# A minibinder for a Nannocystis DUF4377 domain-containing protein

The target, a DUF4377 domain-containing protein from Nannocystis: MPQFKLRSRHLLALSLAALAPACDPEEALEEMVVSSVRRPCVGLEPMLCLRYAEDGGELKSHYSGIQDFTHRWGVETRLRYHVEAVEKPDADAPSEHWIADEIVSEAQDPVGTRYDFNFHESAPDSGWFVASGERLRMIDTEVDCAPALCAEVLSRLAASTPFAAGFELTADEAVPLRLVSLQDIP

The starting binder: SLEDEFESYLDYIMEQLRKRGFKDPEELEEIKRIMEKEFEKNKPFFELLFDFSEDFDDFGFPFFFFSEDYPHYMFYKIFMPVLFRFLRNQ

Every structure and binding effect here is a computer prediction, and none has been measured.

## The three helices

In the computational model, does E5D/R20K/Y76H tighten or loosen the complex with the target? It loosens it greatly, and the starting design remains the incumbent. There, the binder's E5 lies against the target's K60 and S61, R20 forms a salt bridge with the target's E45, and Y76 rests on the target's V42. The mutant has no reliable placement, so we cannot tell which contact gives way.

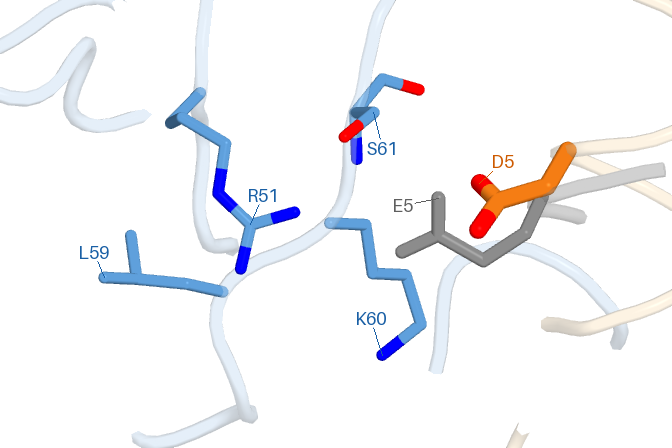
The binder's E5D near the target's K60 and S61, with the old side chain gray, the new one orange and target residues blue. These views use one predicted model apiece and draw its polar contacts as dashes; the description keeps to bonds found in a majority of the models.

What happens to predicted binding if we go with P25Y/D69R/Y70F/Y73D? It gets much weaker, with no dependable pose. In helix 3 of the incumbent, D69 pairs with the target's R39, while Y70 and Y73 lean on the target's H120. Putting one arginine opposite another plausibly creates repulsion, though the other changes could also contribute.

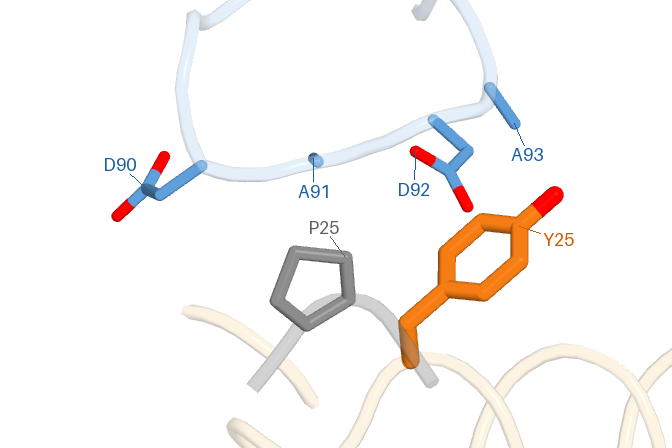
P25Y, overlaid on the earlier pose, beside target residues D90 to A93.

Weaker or stronger: the binder with E5L/P25K/F64T/D69T? Far weaker, by prediction, and again the model cannot place it with confidence. Threonine at binder position 69 has no charge to offer the target's R39, and leucine at 5 cannot hydrogen-bond through its side chain to the backbone of the target's S61. Either loss might matter.

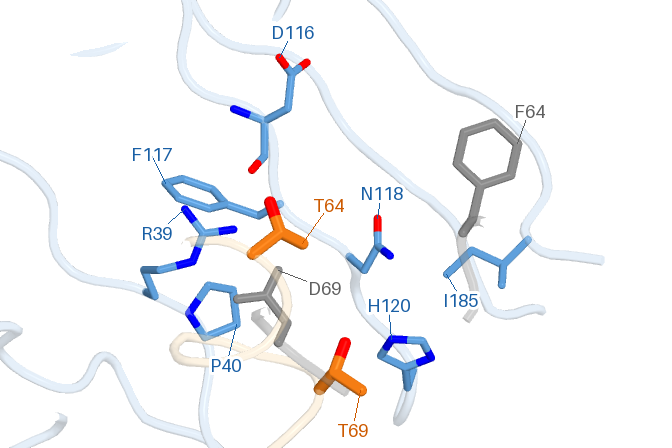
D69T and F64T, overlaid on the earlier pose, with the target's R39, P40, F117 and N118.

Is the D11N/E54N/D69E mutant predicted to bind less well than the incumbent? No, it binds far better and becomes the new incumbent. The binder's D11 and E54 sat near like charges, the target's E96 and E58. As neutral asparagines they form hydrogen bonds instead, N11 to the E96 backbone and N54 to E58.

At the start of helix 3, E69 keeps the salt bridge to the target's R39 and the hydrogen bond to its N118 backbone. One carbon longer than aspartate, it also nestles against the target's P40, F117 and N118. Elsewhere, the binder's E15 gains a hydrogen bond to the target's S64. Less repulsion and closer packing probably both help, but their shares are unknown.

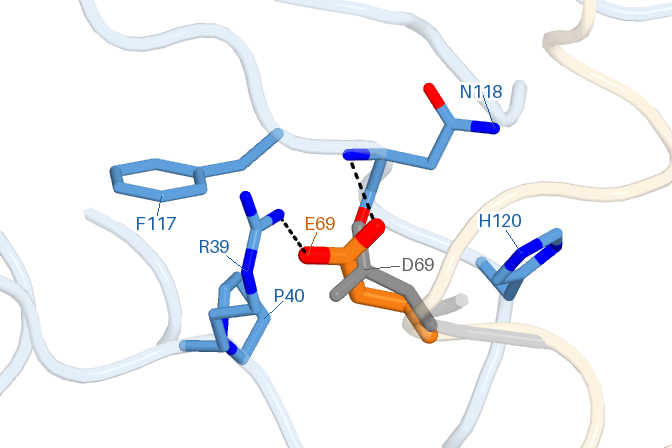
D69E among the target's R39, P40, F117, N118 and H120.

## Helix 1 and the amino terminus

Suppose we introduce Y9H/I13V/E15K: what does the model expect of binding? It decreases sharply, and no convincing complex emerges. In the starting design, the binder's Y9 covers the target's Y63, and I13 sits over the target's G43 and L44. Smaller side chains may leave that patch poorly filled, while lysine at 15 also replaces the acid that bonds to the target's S64.

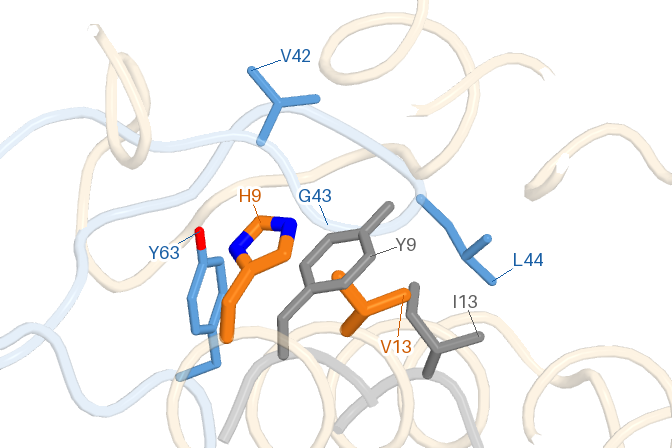
I13V and Y9H, overlaid on the earlier pose, with the target's G43, L44 and Y63.

If the incumbent acquires S1M/E5D/E29K/M80K, which direction would predicted binding move? Upward, and this mutant takes over as the incumbent. The binder's S1 only grazed the target's K60, whereas M1 lies against the target's E58. In helix 2, K29 reaches the target's D92, an agreeable pairing of charges where E29 had no lasting contact.

D5 preserves the contacts of E5, and K80 gives up the methionine's contact with the target's L44. The binder's Y9 now also meets the target's G43, and H72 trades a hydrogen bond to the target's Y63 for packing. No single change can claim the gain, but E5D alone seems unlikely to explain the first mutant's collapse.

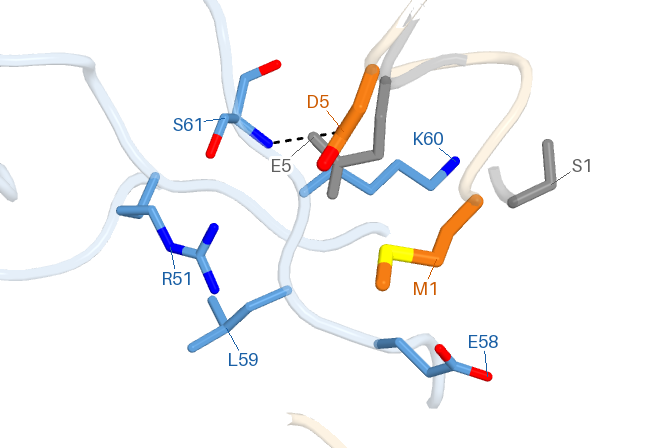
E5D and S1M with the target's E58, K60 and S61.

Does D4Q/E15Q/K23N/Y73P tighten or loosen the modelled complex? It loosens it severely, leaving no trustworthy pose. Glutamine cannot reproduce the salt bridge between the binder's D4 and the target's K60. Proline at 73 removes a ring that lay on the target's H120 and E121, and may also distort helix 3.

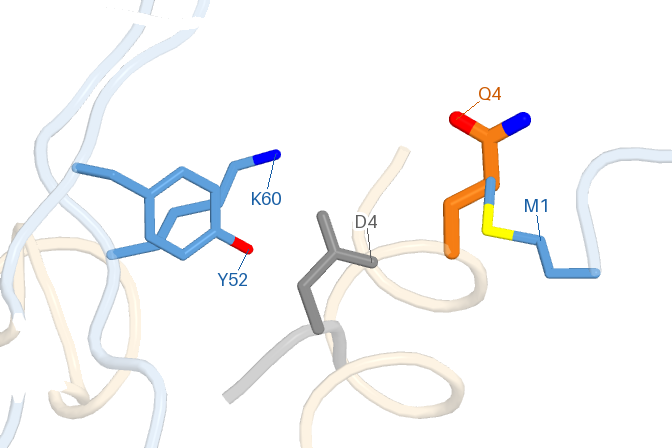
D4Q, overlaid on the earlier pose, near the target's Y52 and K60.

## The aromatic face and the loop before helix 3

What happens to computed binding with Y12H/F61S/H72A/Y76H? Very little, and the incumbent stays. The binder's H12 keeps the tyrosine's contacts with the target's G43, M47 and Y63, and adds hydrogen bonds to the backbone of L44 and Y63. H76 still rests on the target's V42, so smaller rings can serve at both sites.

A72 touches the target's C41 in place of its S61 and Y63, the binder's E15 loses its hydrogen bond, and binder position 61 stays out of contact. Gains and losses may cancel.

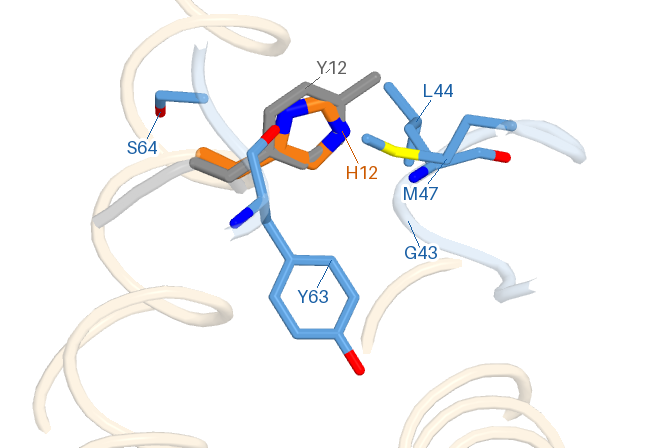
Y12H with the target's G43, L44, M47 and Y63.

Weaker or stronger in the model: the binder with E27K/E68P/Y70E? Neither, so we keep the incumbent. Proline at 68 still touches the target's R39 but forfeits salt bridges to both R39 and R51. E70 stays against the target's H120 and adds a hydrogen bond to it, Y73 gains contact with the target's P40 and V42, and position 27 makes no regular contact. The bridges from the binder's E68 appear dispensable, at least in this company.

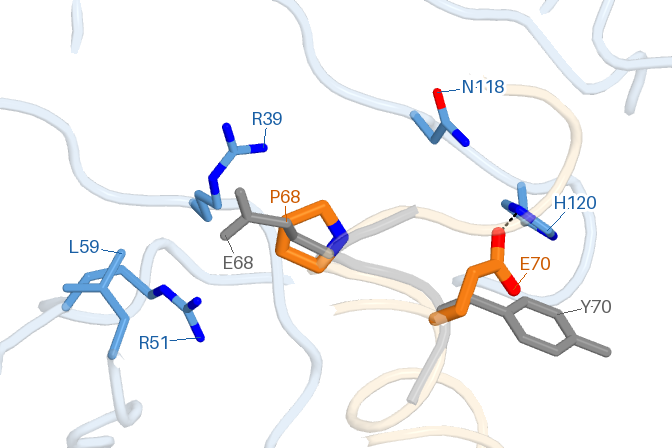
E68P and Y70E with the target's R39, R51 and H120.

Is the M1S/D55E/Y76H mutant expected to bind less well than the incumbent? Yes, far less well, and the binder shifts on the target. S1 offers the target's E58 a backbone hydrogen bond in place of methionine's packing, and E55, like D55, has no steady partner. H76 moves from the target's V42 to its E121, and the binder's I13 leaves the target's G43. Y76H was tolerated earlier, so its effect may depend on the accompanying changes.

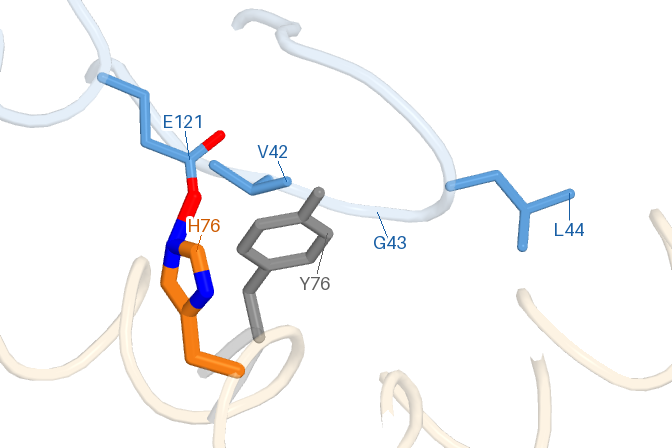
Y76H near the target's V42, L44 and E121.

Suppose we introduce R20I/K23L/E69W/L83M: what happens to predicted binding? It drops steeply, and the model finds no credible arrangement. Isoleucine at binder position 20 cannot pair with the target's E45, nor tryptophan at 69 with the target's R39. The bulky ring may also crowd the site that glutamate fitted, so extra hydrophobic surface seems a poor exchange here.

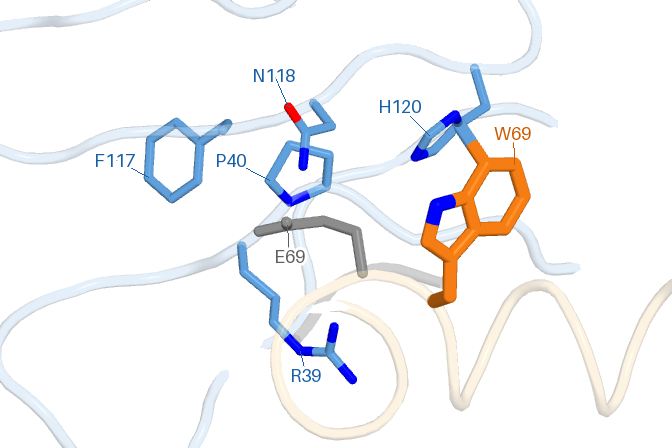
E69W, overlaid on the earlier pose, with the target's R39, P40, F117 and N118.

Were the incumbent to acquire E7G/Q16N/Y76K, where would modelled binding go? A long way down. Yet G7 removes a like charge near the target's E96, N16 still touches the target's L44, and K76 keeps the target's V42 while adding a salt bridge to its E121. The losses lie elsewhere: the binder's E15, P25 and H72 give up contacts with the target's S64, A91 and S61, respectively. The contacts do not readily explain so large a fall.

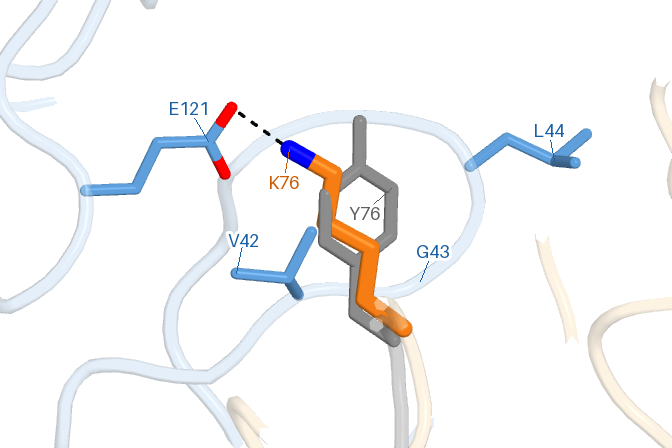
Y76K with the target's V42 and E121.

## Polar contacts around the interface

In the model, does E7G/K29Q/N54S/S67W tighten or loosen the complex? Neither, and the incumbent holds. The binder's W67 only brushes the target's N118, where serine hydrogen-bonded to both N118 and H120. Q29 has less contact with the target's D92 than lysine had, and S54, like N54 in the incumbent, hardly reaches the target's E58. Relief of repulsion by G7 might offset these losses, and its presence here suggests that it did not cause the previous fall alone.

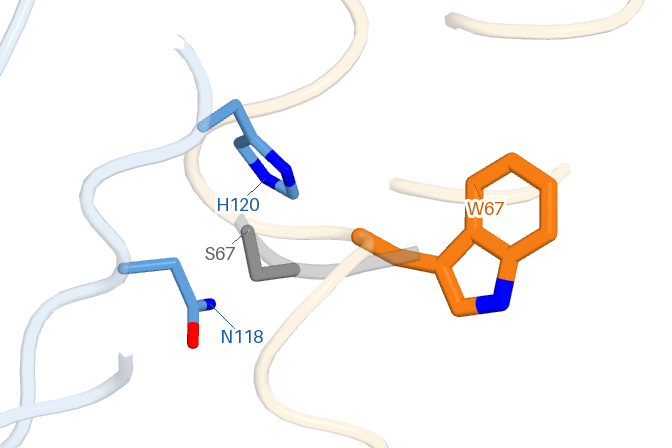
S67W beside the target's N118 and H120.

What happens to predicted binding if we go with D5S/E7K/K23A? It gets weaker, even though the binder's K7 turns the repulsion with the target's E96 into a salt bridge. S5 keeps the hydrogen bond to the backbone of the target's S61 but no longer packs against K60 and S61. The binder's H72 also loses packing, while position 23 remains out of contact. The lost fit may outweigh the new charge pair.

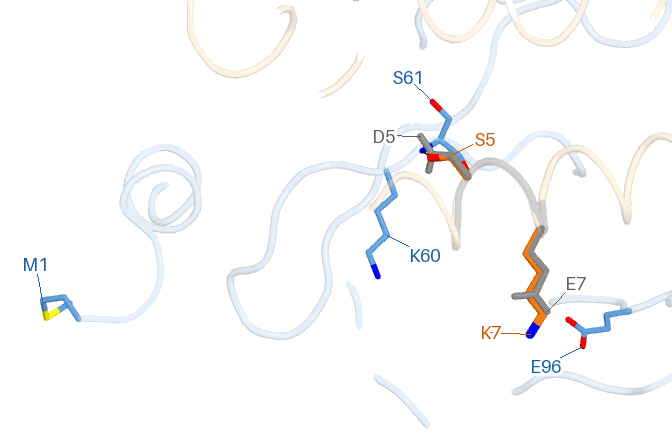
D5S and E7K with the target's K60, S61 and E96.

Weaker or stronger: the binder with E15D/R20W/E68Y/Y70K? Much weaker in the prediction, with no secure pose. The binder loses the acid at 68 and gains a positive charge at 70, close to the target's arginine-bearing patch. Since P68 was tolerated, losing that acid is probably not the whole story. Tryptophan at 20 also rules out the salt bridge to the target's E45.

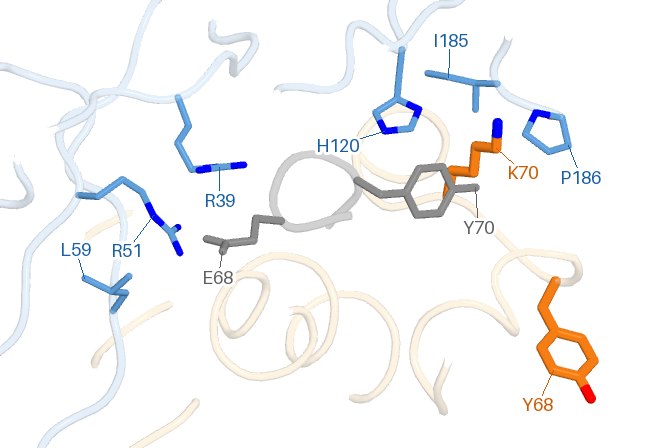
E68Y and Y70K, overlaid on the earlier pose, with the target's R39, R51 and H120.

Does the I13V/E15A/F65Y/E69R mutant bind less well than the incumbent in the model? Yes, by a wide margin, and its pose shifts. The binder's V13 keeps the target's L44 but loses G43, while A15 and Y65 make no lasting contact. R69 loses everything glutamate touched, and its neighbours S67 and E68 shed contacts too. Repulsion from the target's R39 is a likely contributor, as it was for D69R.

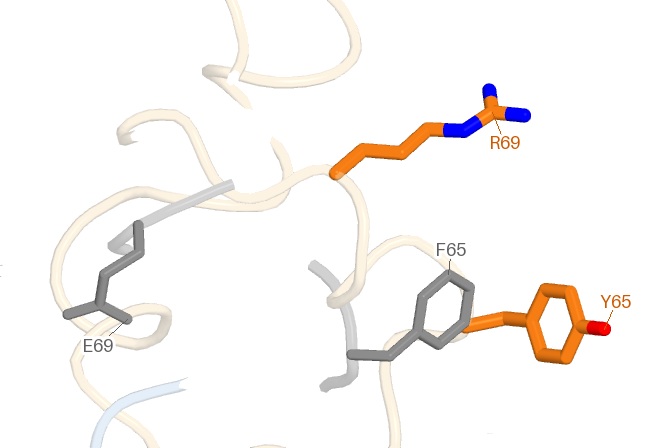
E69R and F65Y, with the old binder overlaid on the new pose and no target residue near enough to draw.

## The whole interface

The best design carries S1M/E5D/D11N/E29K/E54N/D69E/M80K. It is predicted to bind far better than the start, with a confidently modelled interface.

Its sequence: MLEDDFESYLNYIMEQLRKRGFKDPEELKEIKRIMEKEFEKNKPFFELLFDFSNDFDDFGFPFFFFSEEYPHYMFYKIFKPVLFRFLRNQ

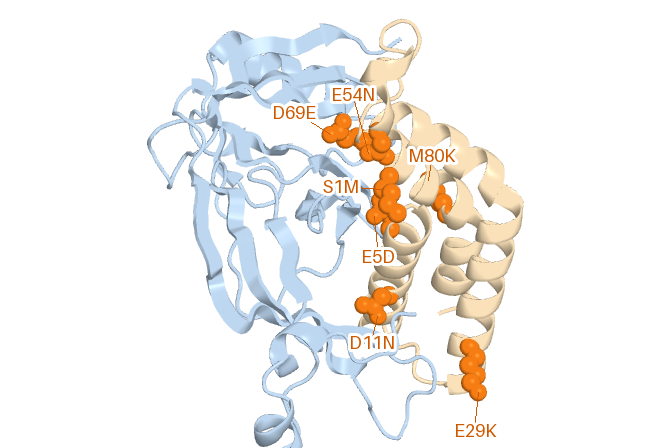
The final complex, with the target pale blue, the binder pale orange and side chains that differ from the start as orange spheres.

What does this target want? Every mutant combines several changes, so the lessons are inferences. The predictions favor an acid at binder position 69, with glutamate able both to pair with the target's R39 and to pack on its P40, F117 and N118. They also favor acids at 4 and 5 beside the target's K60, arginine at 20 facing its E45, and neutral asparagines at 11 and 54 near its acids. Methionine at 1 and lysine at 29 add contacts at the edges.

Over the target's V42, G43, L44, M47 and Y63, the favored side chains are rings at binder positions 9, 12 and 76 and isoleucine at 13. Tyrosine at 73 covers the target's H120 and E121. Glutamate at 15 is worth keeping, since every replacement came with a large predicted loss, although its hydrogen bond alone seems expendable. Positions 67, 68, 70 and 72 look more forgiving.

The predictions argue against a basic, bulky or uncharged residue at 69, against shrinking I13, and against replacing R20 or Y73. They also discourage giving up established packing for a new salt bridge.